The target is ribosome hibernation promoting factor from Pseudomonadota: MKINITGHHLEITNGINDHIHNKIKKIKGHADYILEVKVILSVDNITHNAEANIHLPKTTLHAKCSSNDMYKSIDLLINKLDKQIIKHKEKMTDHHPLDNPKRADFSNEN

The starting design is a helical minibinder of 80 residues: GKSIEENALEFSREIQKEKKRLGVKELSPKEIFEYAKHFLYYGPSGLEDARKKEKDKKIRKAIKALIKILKKLLKKLLNQ

This is the structural model for those sequences.
């Protein structure tokens, strides 16, 4: 998995770089098929923007988050991407409710 | 409006007028400006981390005071 971090008129400090890499490890735990994560950081007045594209084998996921702290914006971004990855993973495996073990045990075995 | 560096300079000038009262006398004018600039570019988290890593107790207290002042100045700027 490749990680590319870019700042628009803003330096990517070692602290920011390390924070992003550490947070992306959480997403890697859910999906080992991610090819690349491209993160773009910017600041507009007092708004700290964090935006990313996640490149998967057949699609690209996108999110953008903003707050008054760049580390907070990164955390929000990673959480939003994590939710999208989980949702995409569910589409790939099965989206039918018939795989609900509770219902299969009680309803269909009569 | 004003650039991040212009706002950082204005914040630094206001803070330096009352360094002793505000509890930041242990910080140089350059340090106050650089911290104000970092605060506006990245928010408070980087300054909090710098405070936690600082071994000198007087400097830690000065950085803590500076973060509080910068938050107040930013809130004032946003409410205008």
């Amino acid at each position: 998995m490749k990680i590319n971090i870019t700042g628009h008129h803003l330096e990517i400090t070692n602290g920011i770089n390390d924070h992003i890499h550490n947070k992306i490890k959480k997403i890697k735990g859910h999906a080992d098929y991610i090819l690349e994560v491209k993160v773009i950081l910017s600041v507009d007045n007092i708004t700290h923007n964090a935006e990313a594209n996640i490149h998967l084998p057949k699609t690209t996921l996108h999110a953008k988050c903003s707050s008054n702290d760049m580390y907070k914006s990164i955390d929000l971004l990673i959480n939003k991407l994590d939710k999208q990855i989980i949702k995409h993973k569910e589409k790939m495996t099965d989206h039918h409710p018939l795989d609900n073990p509770k219902r299969a045990d009680f309803s269909n075995e009569n | 409006g004003k650039s991040i560096e212009e706002n950082a300079l204005e914040f630094s000038r206001e803070i330096q007028k009352e360094k002793k009262r505000l509890g930041v006398k242990e910080l140089s004018p350059k340090e106050i400006f650089e911290y104000a600039k970092h605060f506006l570019y990245y928010g408070p988290s980087g300054l909090e981390d710098a405070r936690k890593k600082e071994k000198d107790k007087k400097i830690r207290k000065a950085i803590k005071a500076l973060i509080k002042i910068l938050k107040k100045l930013l809130k004032k700027l946003l409410n205008q």

The site spans loops, strands and helix on the target. Binder Y42, in helix 2, rests against target L10 and T13 and hydrogen bonds to the backbones of E11 and M70. Beside it, binder Y41 lies against target L10 and V43, and the backbones of binder L40 and Y41 bond to target H48. In helix 3, binder P44 meets target D69, while S45 engages D69 and Y71. Binder I4 in helix 1 touches target V43, and binder L74 and L78 in helix 4 cover target I46.

All structures and binding outcomes here are computed, not measured. Each round mutates the working design, meaning the best one so far.

Round 1 tries F39P in helix 2. Under this mutation, predicted binding is far worse. Binder F39 only grazes target H48, yet with proline the binder has no reliable placement on the target. Proline lacks the backbone NH that a helix uses for hydrogen bonding, so it may distort the segment carrying L40, Y41 and Y42.

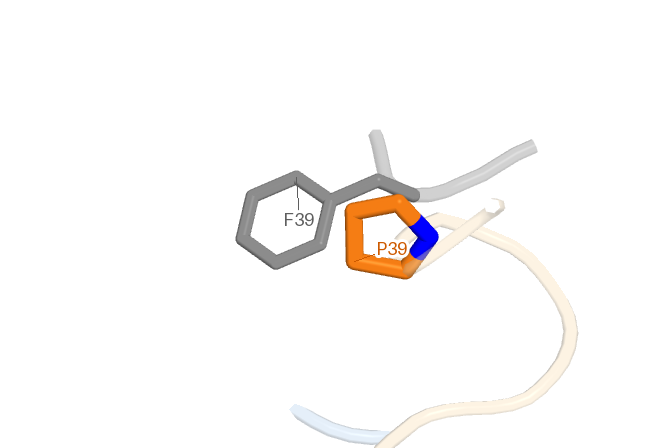
F39P, with no target residue near enough to draw; close-ups show the old side chain in gray, the new in orange and target residues in blue. Throughout, dashed lines are the polar contacts of just the one model drawn; the text follows the consensus of the predictions, so the two can differ.

Round 2 combines Y42R and S45L. The way I read the prediction, the pair is a large loss for binding. No dependable bound arrangement emerges. The binder gives up both the ring that lies against target L10 and T13 and the serine hydroxyl that bonds to target D69. Either loss could matter, and this round cannot separate them.

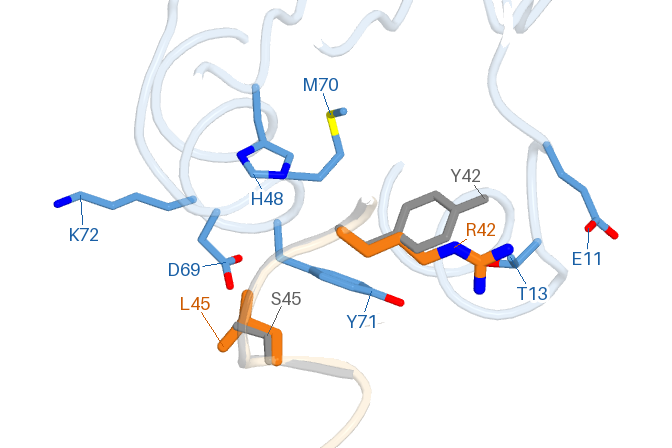
Y42R and S45L laid onto the earlier design's pose, with target E11, T13, D69, M70 and Y71.

Round 3 tests Y42F. This variant is expected to be a much weaker binder than the working design. Phenylalanine keeps the ring and removes only the hydroxyl, but the binder's position becomes uncertain. The likely inference is that the hydroxyl's bond to the backbone of target E11 helps anchor the interface.

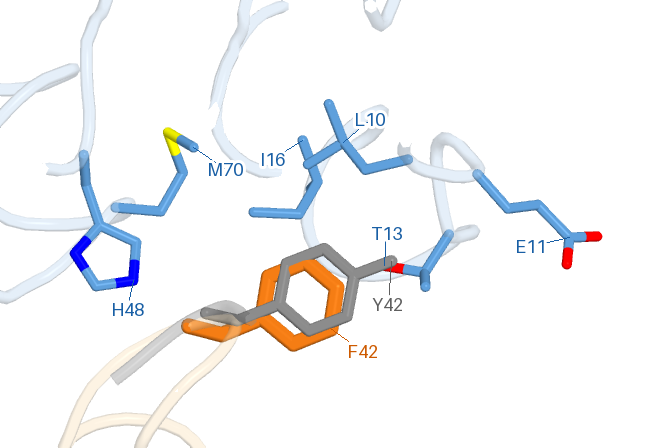
Y42F among target L10, E11, T13, I16, H48 and M70.

Round 4 compares I4M, in helix 1, with the working design. Its predicted binding is about equivalent. Binder I4 contacts target V43, and the longer, more flexible methionine keeps that contact while also reaching target N45. Touching more of the target brings no clear benefit here, and the mutation is not kept.

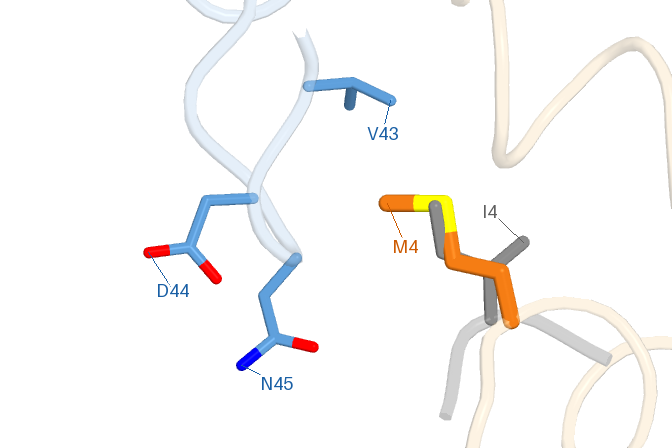
I4M beside target V43, D44 and N45.

Round 5 makes Y42L. With leucine here, modelled binding is far worse, and the complex cannot be placed with confidence. Leucine is hydrophobic, which should suit target L10, but it has neither tyrosine's flat face nor a polar tip for the E11 backbone. Hydrophobicity alone seems insufficient.

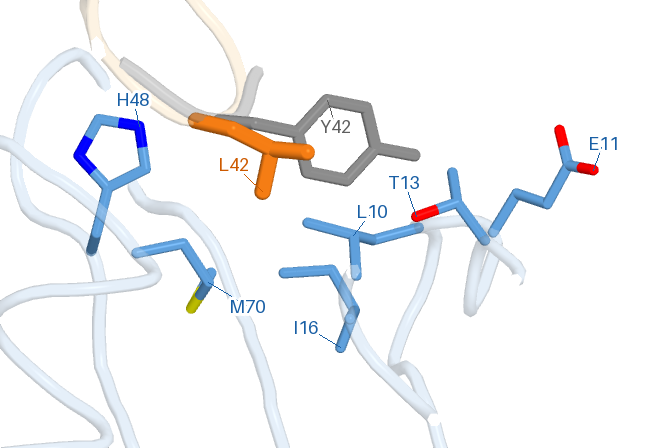
Y42L laid onto the earlier design's pose, with target L10, E11, T13 and M70.

Round 6 introduces F39D. As I see it, this is a large predicted loss for binding. The variant finds no convincing position, which the faint contact of binder F39 with target H48 does not explain. Aspartate, like proline, is poor at sustaining a helix, and both remove a large hydrophobic group, so F39 may support the binder's own fold.

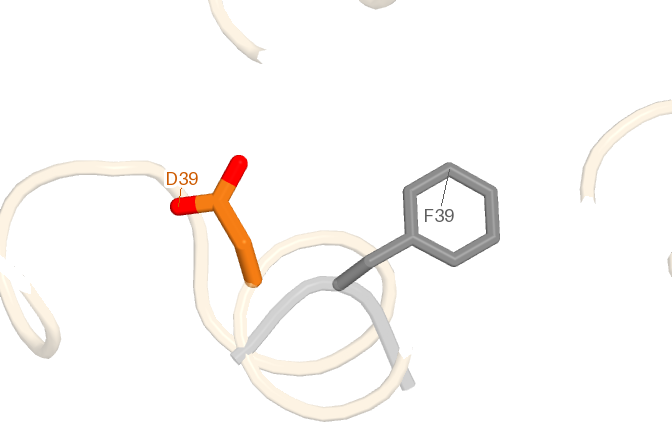
F39D, with no target residue close enough to be shown.

Round 7 takes Y42R alone. This variant is predicted to bind far more weakly than the working design, again without a trustworthy complex. Arginine can donate hydrogen bonds, but its flexible, charged side chain is probably a poor substitute for a ring against target L10. Y42R is thus enough to produce a loss like that of round 2, leaving the effect of S45L unknown.

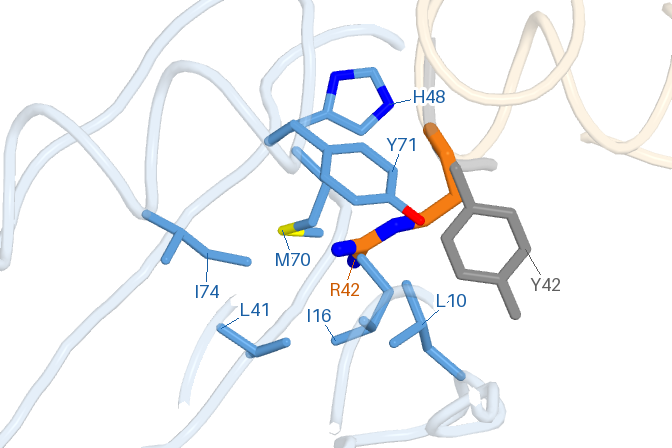
Y42R laid onto the earlier design's pose, with target L10, I16, H48, M70 and Y71.

Round 8 weighs E18G, in helix 1, against the working design. Its computed binding is far better. Neither glutamate nor glycine makes a lasting contact with the target here. Elsewhere, binder D49 gains a hydrogen bond to target Y71, while binder L74 eases away from target I46. Removing a charge and loosening the backbone may let the helices settle differently, though the contacts do not establish a cause. E18G joins the working design.

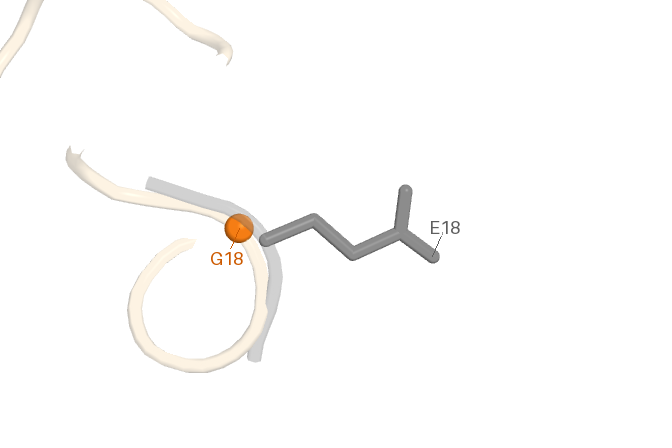
E18G, with no target residue within drawing distance.

Round 9 tries S45R in helix 3. Under S45R, predicted binding is far worse. Serine bonds to target D69 through both backbone and side chain, whereas arginine keeps only the contact with target Y71. Binder Y42 also loses its backbone bond to target M70, P44 leaves target D69, and D49 loses its bond to target Y71. New contacts with target N45, I46 and N68 do not compensate. A positive charge near D69 looks attractive, but arginine's bulk probably pries this patch apart.

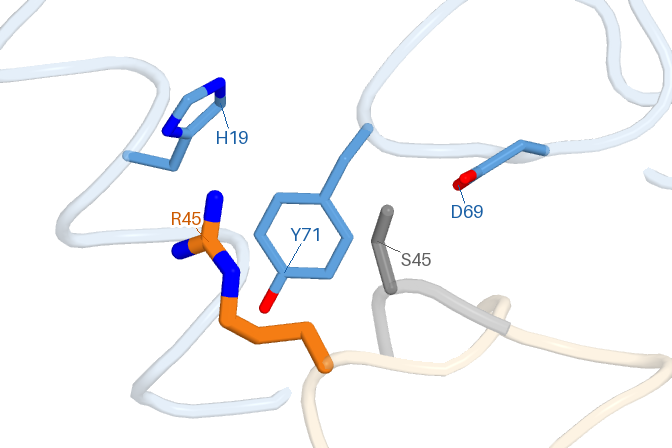
S45R with target H19, D69 and Y71.

Round 10 pairs L40S in helix 2 with L74W in helix 4. I read the pair as a large loss for modelled binding. Binder S40 preserves the backbone bond to target H48. W74 presses against target I46 and H48, where leucine only brushed I46, and binder L77 also reaches I46. However, binder Y41 leaves target V43, and the bond from binder D49 to target Y71 disappears. Tryptophan may shift the binder, or serine may weaken helix 2; neither is tested alone.

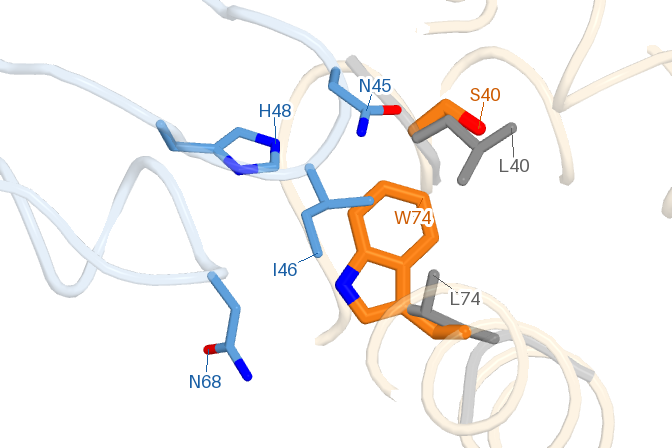
L40S and L74W with target N45, I46, H48 and N68.

Round 11 makes P44K at the start of helix 3. This variant is expected to be a far weaker binder than the working design. Proline's packing against target D69 gives way to a backbone hydrogen bond, and binder L74 regains target I46. Meanwhile, binder L40 and D49 lose their bonds to target H48 and Y71, and Y41 slips off target V43. Proline often suits the first turn of a helix, and its rigidity may keep these neighbours aligned.

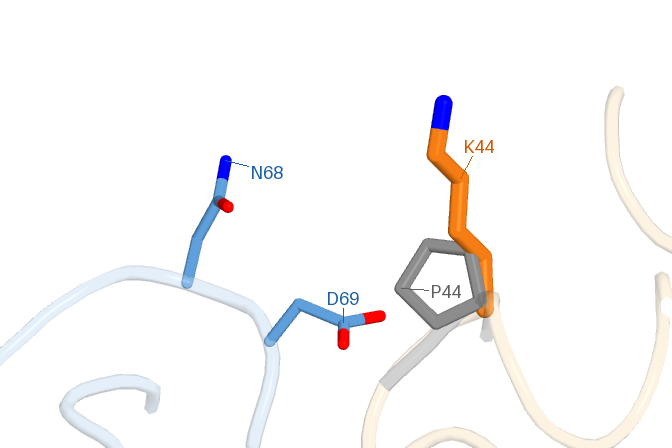
P44K next to target N68 and D69.

Round 12 sets I4P and L40M together against the working design. Their predicted binding is better. Both positions keep their roles: binder P4 touches target V43, and the M40 backbone bonds to target H48. The differences lie elsewhere. Binder N7 gains a hydrogen bond to target N45, and L74 and L78 settle against target I46 and N68, respectively, although Y41 loses target V43. Helices 1 and 4 may sit more snugly, but neither mutation can be credited alone. Both are carried forward with E18G.

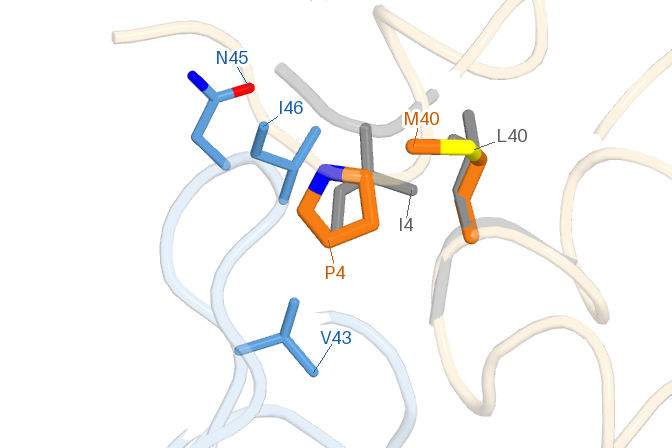
I4P and L40M with target V43, N45 and I46.

Round 13 places G43Q in the loop between helices 2 and 3. With glutamine here, computed binding is far worse. Binder G43 lies just within reach of target H48, N68, D69 and M70, and the variant has no reliable docking position. There may be no room for a side chain, or the turn may need backbone angles that glycine adopts most easily.

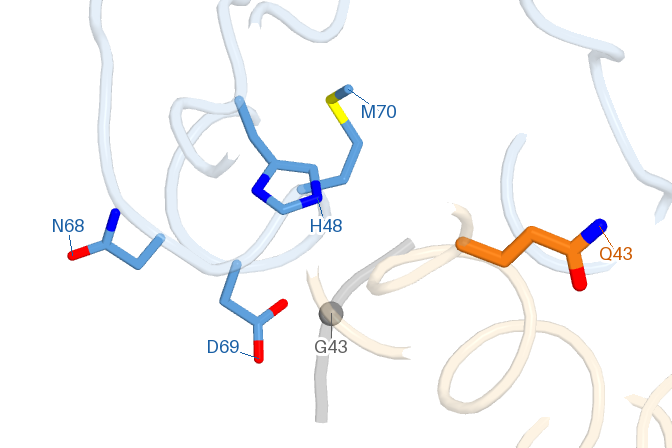
G43Q laid onto the earlier design's pose, with target H48, N68, D69 and M70.

Round 14 combines D49E in helix 3 with L74I in helix 4. To my eye, the pair is a non-event for predicted binding. Binder D49 by now only skims target G15 and Y71, and the longer glutamate rests against Y71. Isoleucine covers target I46 as leucine did, while binder L78 loses target N68. Both mutations preserve side-chain character, which may be why the pair is tolerated. Neither is kept.

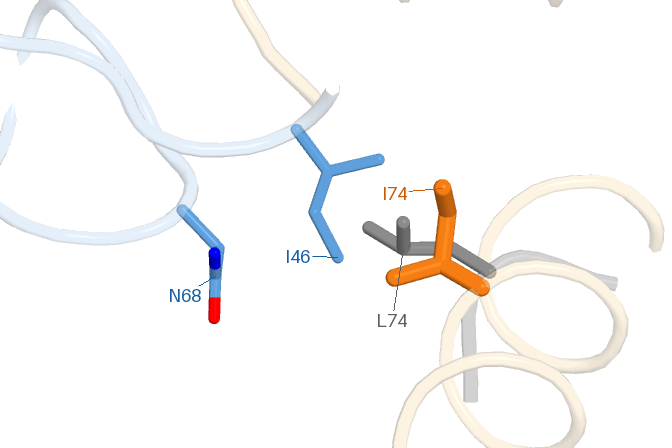
L74I beside target I46 and N68.

Round 15 joins Y42F with D49S. This variant is modelled as a much weaker binder than the working design. Binder F42 retains tyrosine's packing, which now includes target I16 as well as L10 and T13. It also keeps the backbone bond to target M70 and adds packing there, but the bond to the E11 backbone is gone. Binder S49 makes no persistent contact. Although D49S may contribute, round 3 suggests that the missing hydroxyl is sufficient.

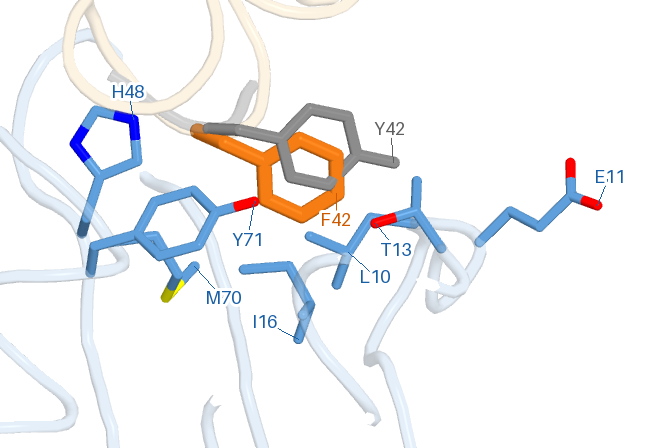
Y42F with target L10, E11, T13, I16 and M70.

Round 16 compares Y42Q plus K53E with the working design. Predicted binding is far worse, and the bound arrangement is unresolved. Glutamine offers hydrogen bonds but is shorter than tyrosine and has no ring for target L10, T13 and I16. Binder K53, in helix 3, only brushes target G15. Earlier rounds make Y42Q the likelier cause, without excluding the charge reversal.

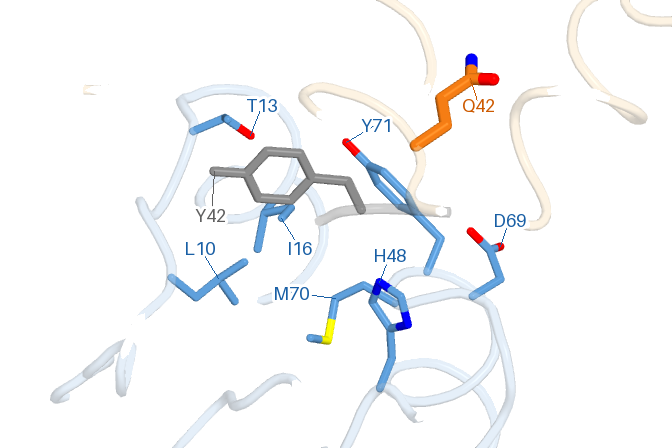
Y42Q among target L10, T13, I16, H48 and M70.

Round 17 makes Y42A and G43I. Under these mutations, expected binding is far worse, with no credible placement on the target. Alanine strips away the ring and hydroxyl that engage the target's L10 to T13 loop, while isoleucine puts a branched side chain in the turn near target H48 and D69. Each position has proved sensitive alone, so either could be responsible.

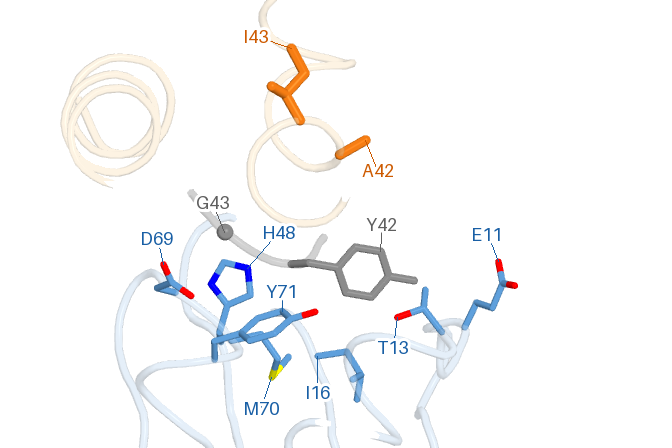
Y42A and G43I laid onto the earlier design's pose, with target E11, T13, H48, D69 and M70.

Round 18 tries G46W in helix 3. The way I see it, this is a large loss for computed binding. Binder G46 makes only glancing contact with target Y71, and tryptophan does no more despite its size. Binder L78 loses target N68, but that also happened in round 14 without a penalty, so the contacts leave the drop largely unexplained.

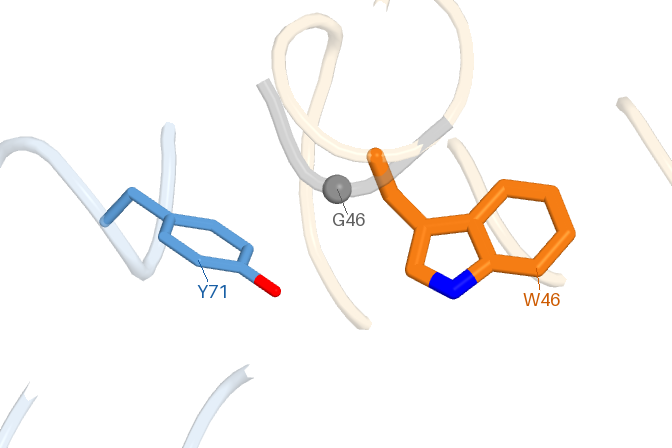
G46W beside target Y71.

Round 19 tests G46F. This variant is predicted to be a far weaker binder than the working design. Unlike glycine, phenylalanine lies firmly against target Y71, while binder L78 again leaves target N68. Since both aromatic replacements fare badly whether or not they engage Y71, bulk here may disturb how the binder seats itself.

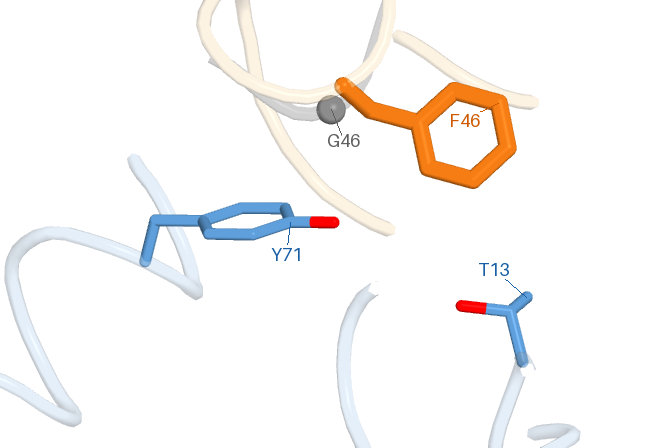
G46F with target T13 and Y71.

The best design overall carries I4P, E18G and L40M, has a confidently modelled interface, and is predicted to bind far better than the start: GKSPEENALEFSREIQKGKKRLGVKELSPKEIFEYAKHFMYYGPSGLEDARKKEKDKKIRKAIKALIKILKKLLKKLLNQ

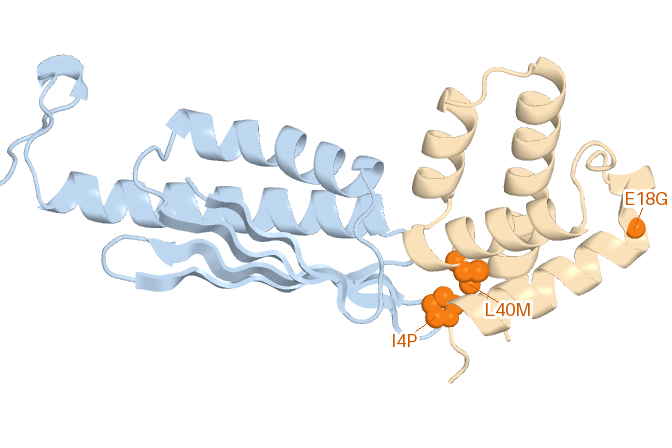
The whole final complex, with the target in pale blue, the binder in pale orange and side chains that differ from the start as orange spheres.

Against this target, the predictions favor a tyrosine at binder position 42, with its ring against target L10, T13 and I16 and its hydroxyl bonded to the E11 backbone. They favor a compact stretch after it: glycine at 43, proline at 44 against target D69, serine at 45 bonding to D69, and glycine at 46 near target Y71. The backbones of binder residues 40 and 41 hold target H48, with Y41 against L10 and F39 probably supporting the fold.

Around this centre, the favored binder has a nonpolar residue at 4 for target V43, asparagine at 7 for N45, and aliphatic side chains at 74 and 78 for I46. Glycine at 18 is also favored, despite having no steady contact with the target, as is proline at 4 together with methionine at 40. The predictions argue against replacing Y42, placing proline or aspartate at 39, or putting large side chains at 43 through 46, even where they add a contact.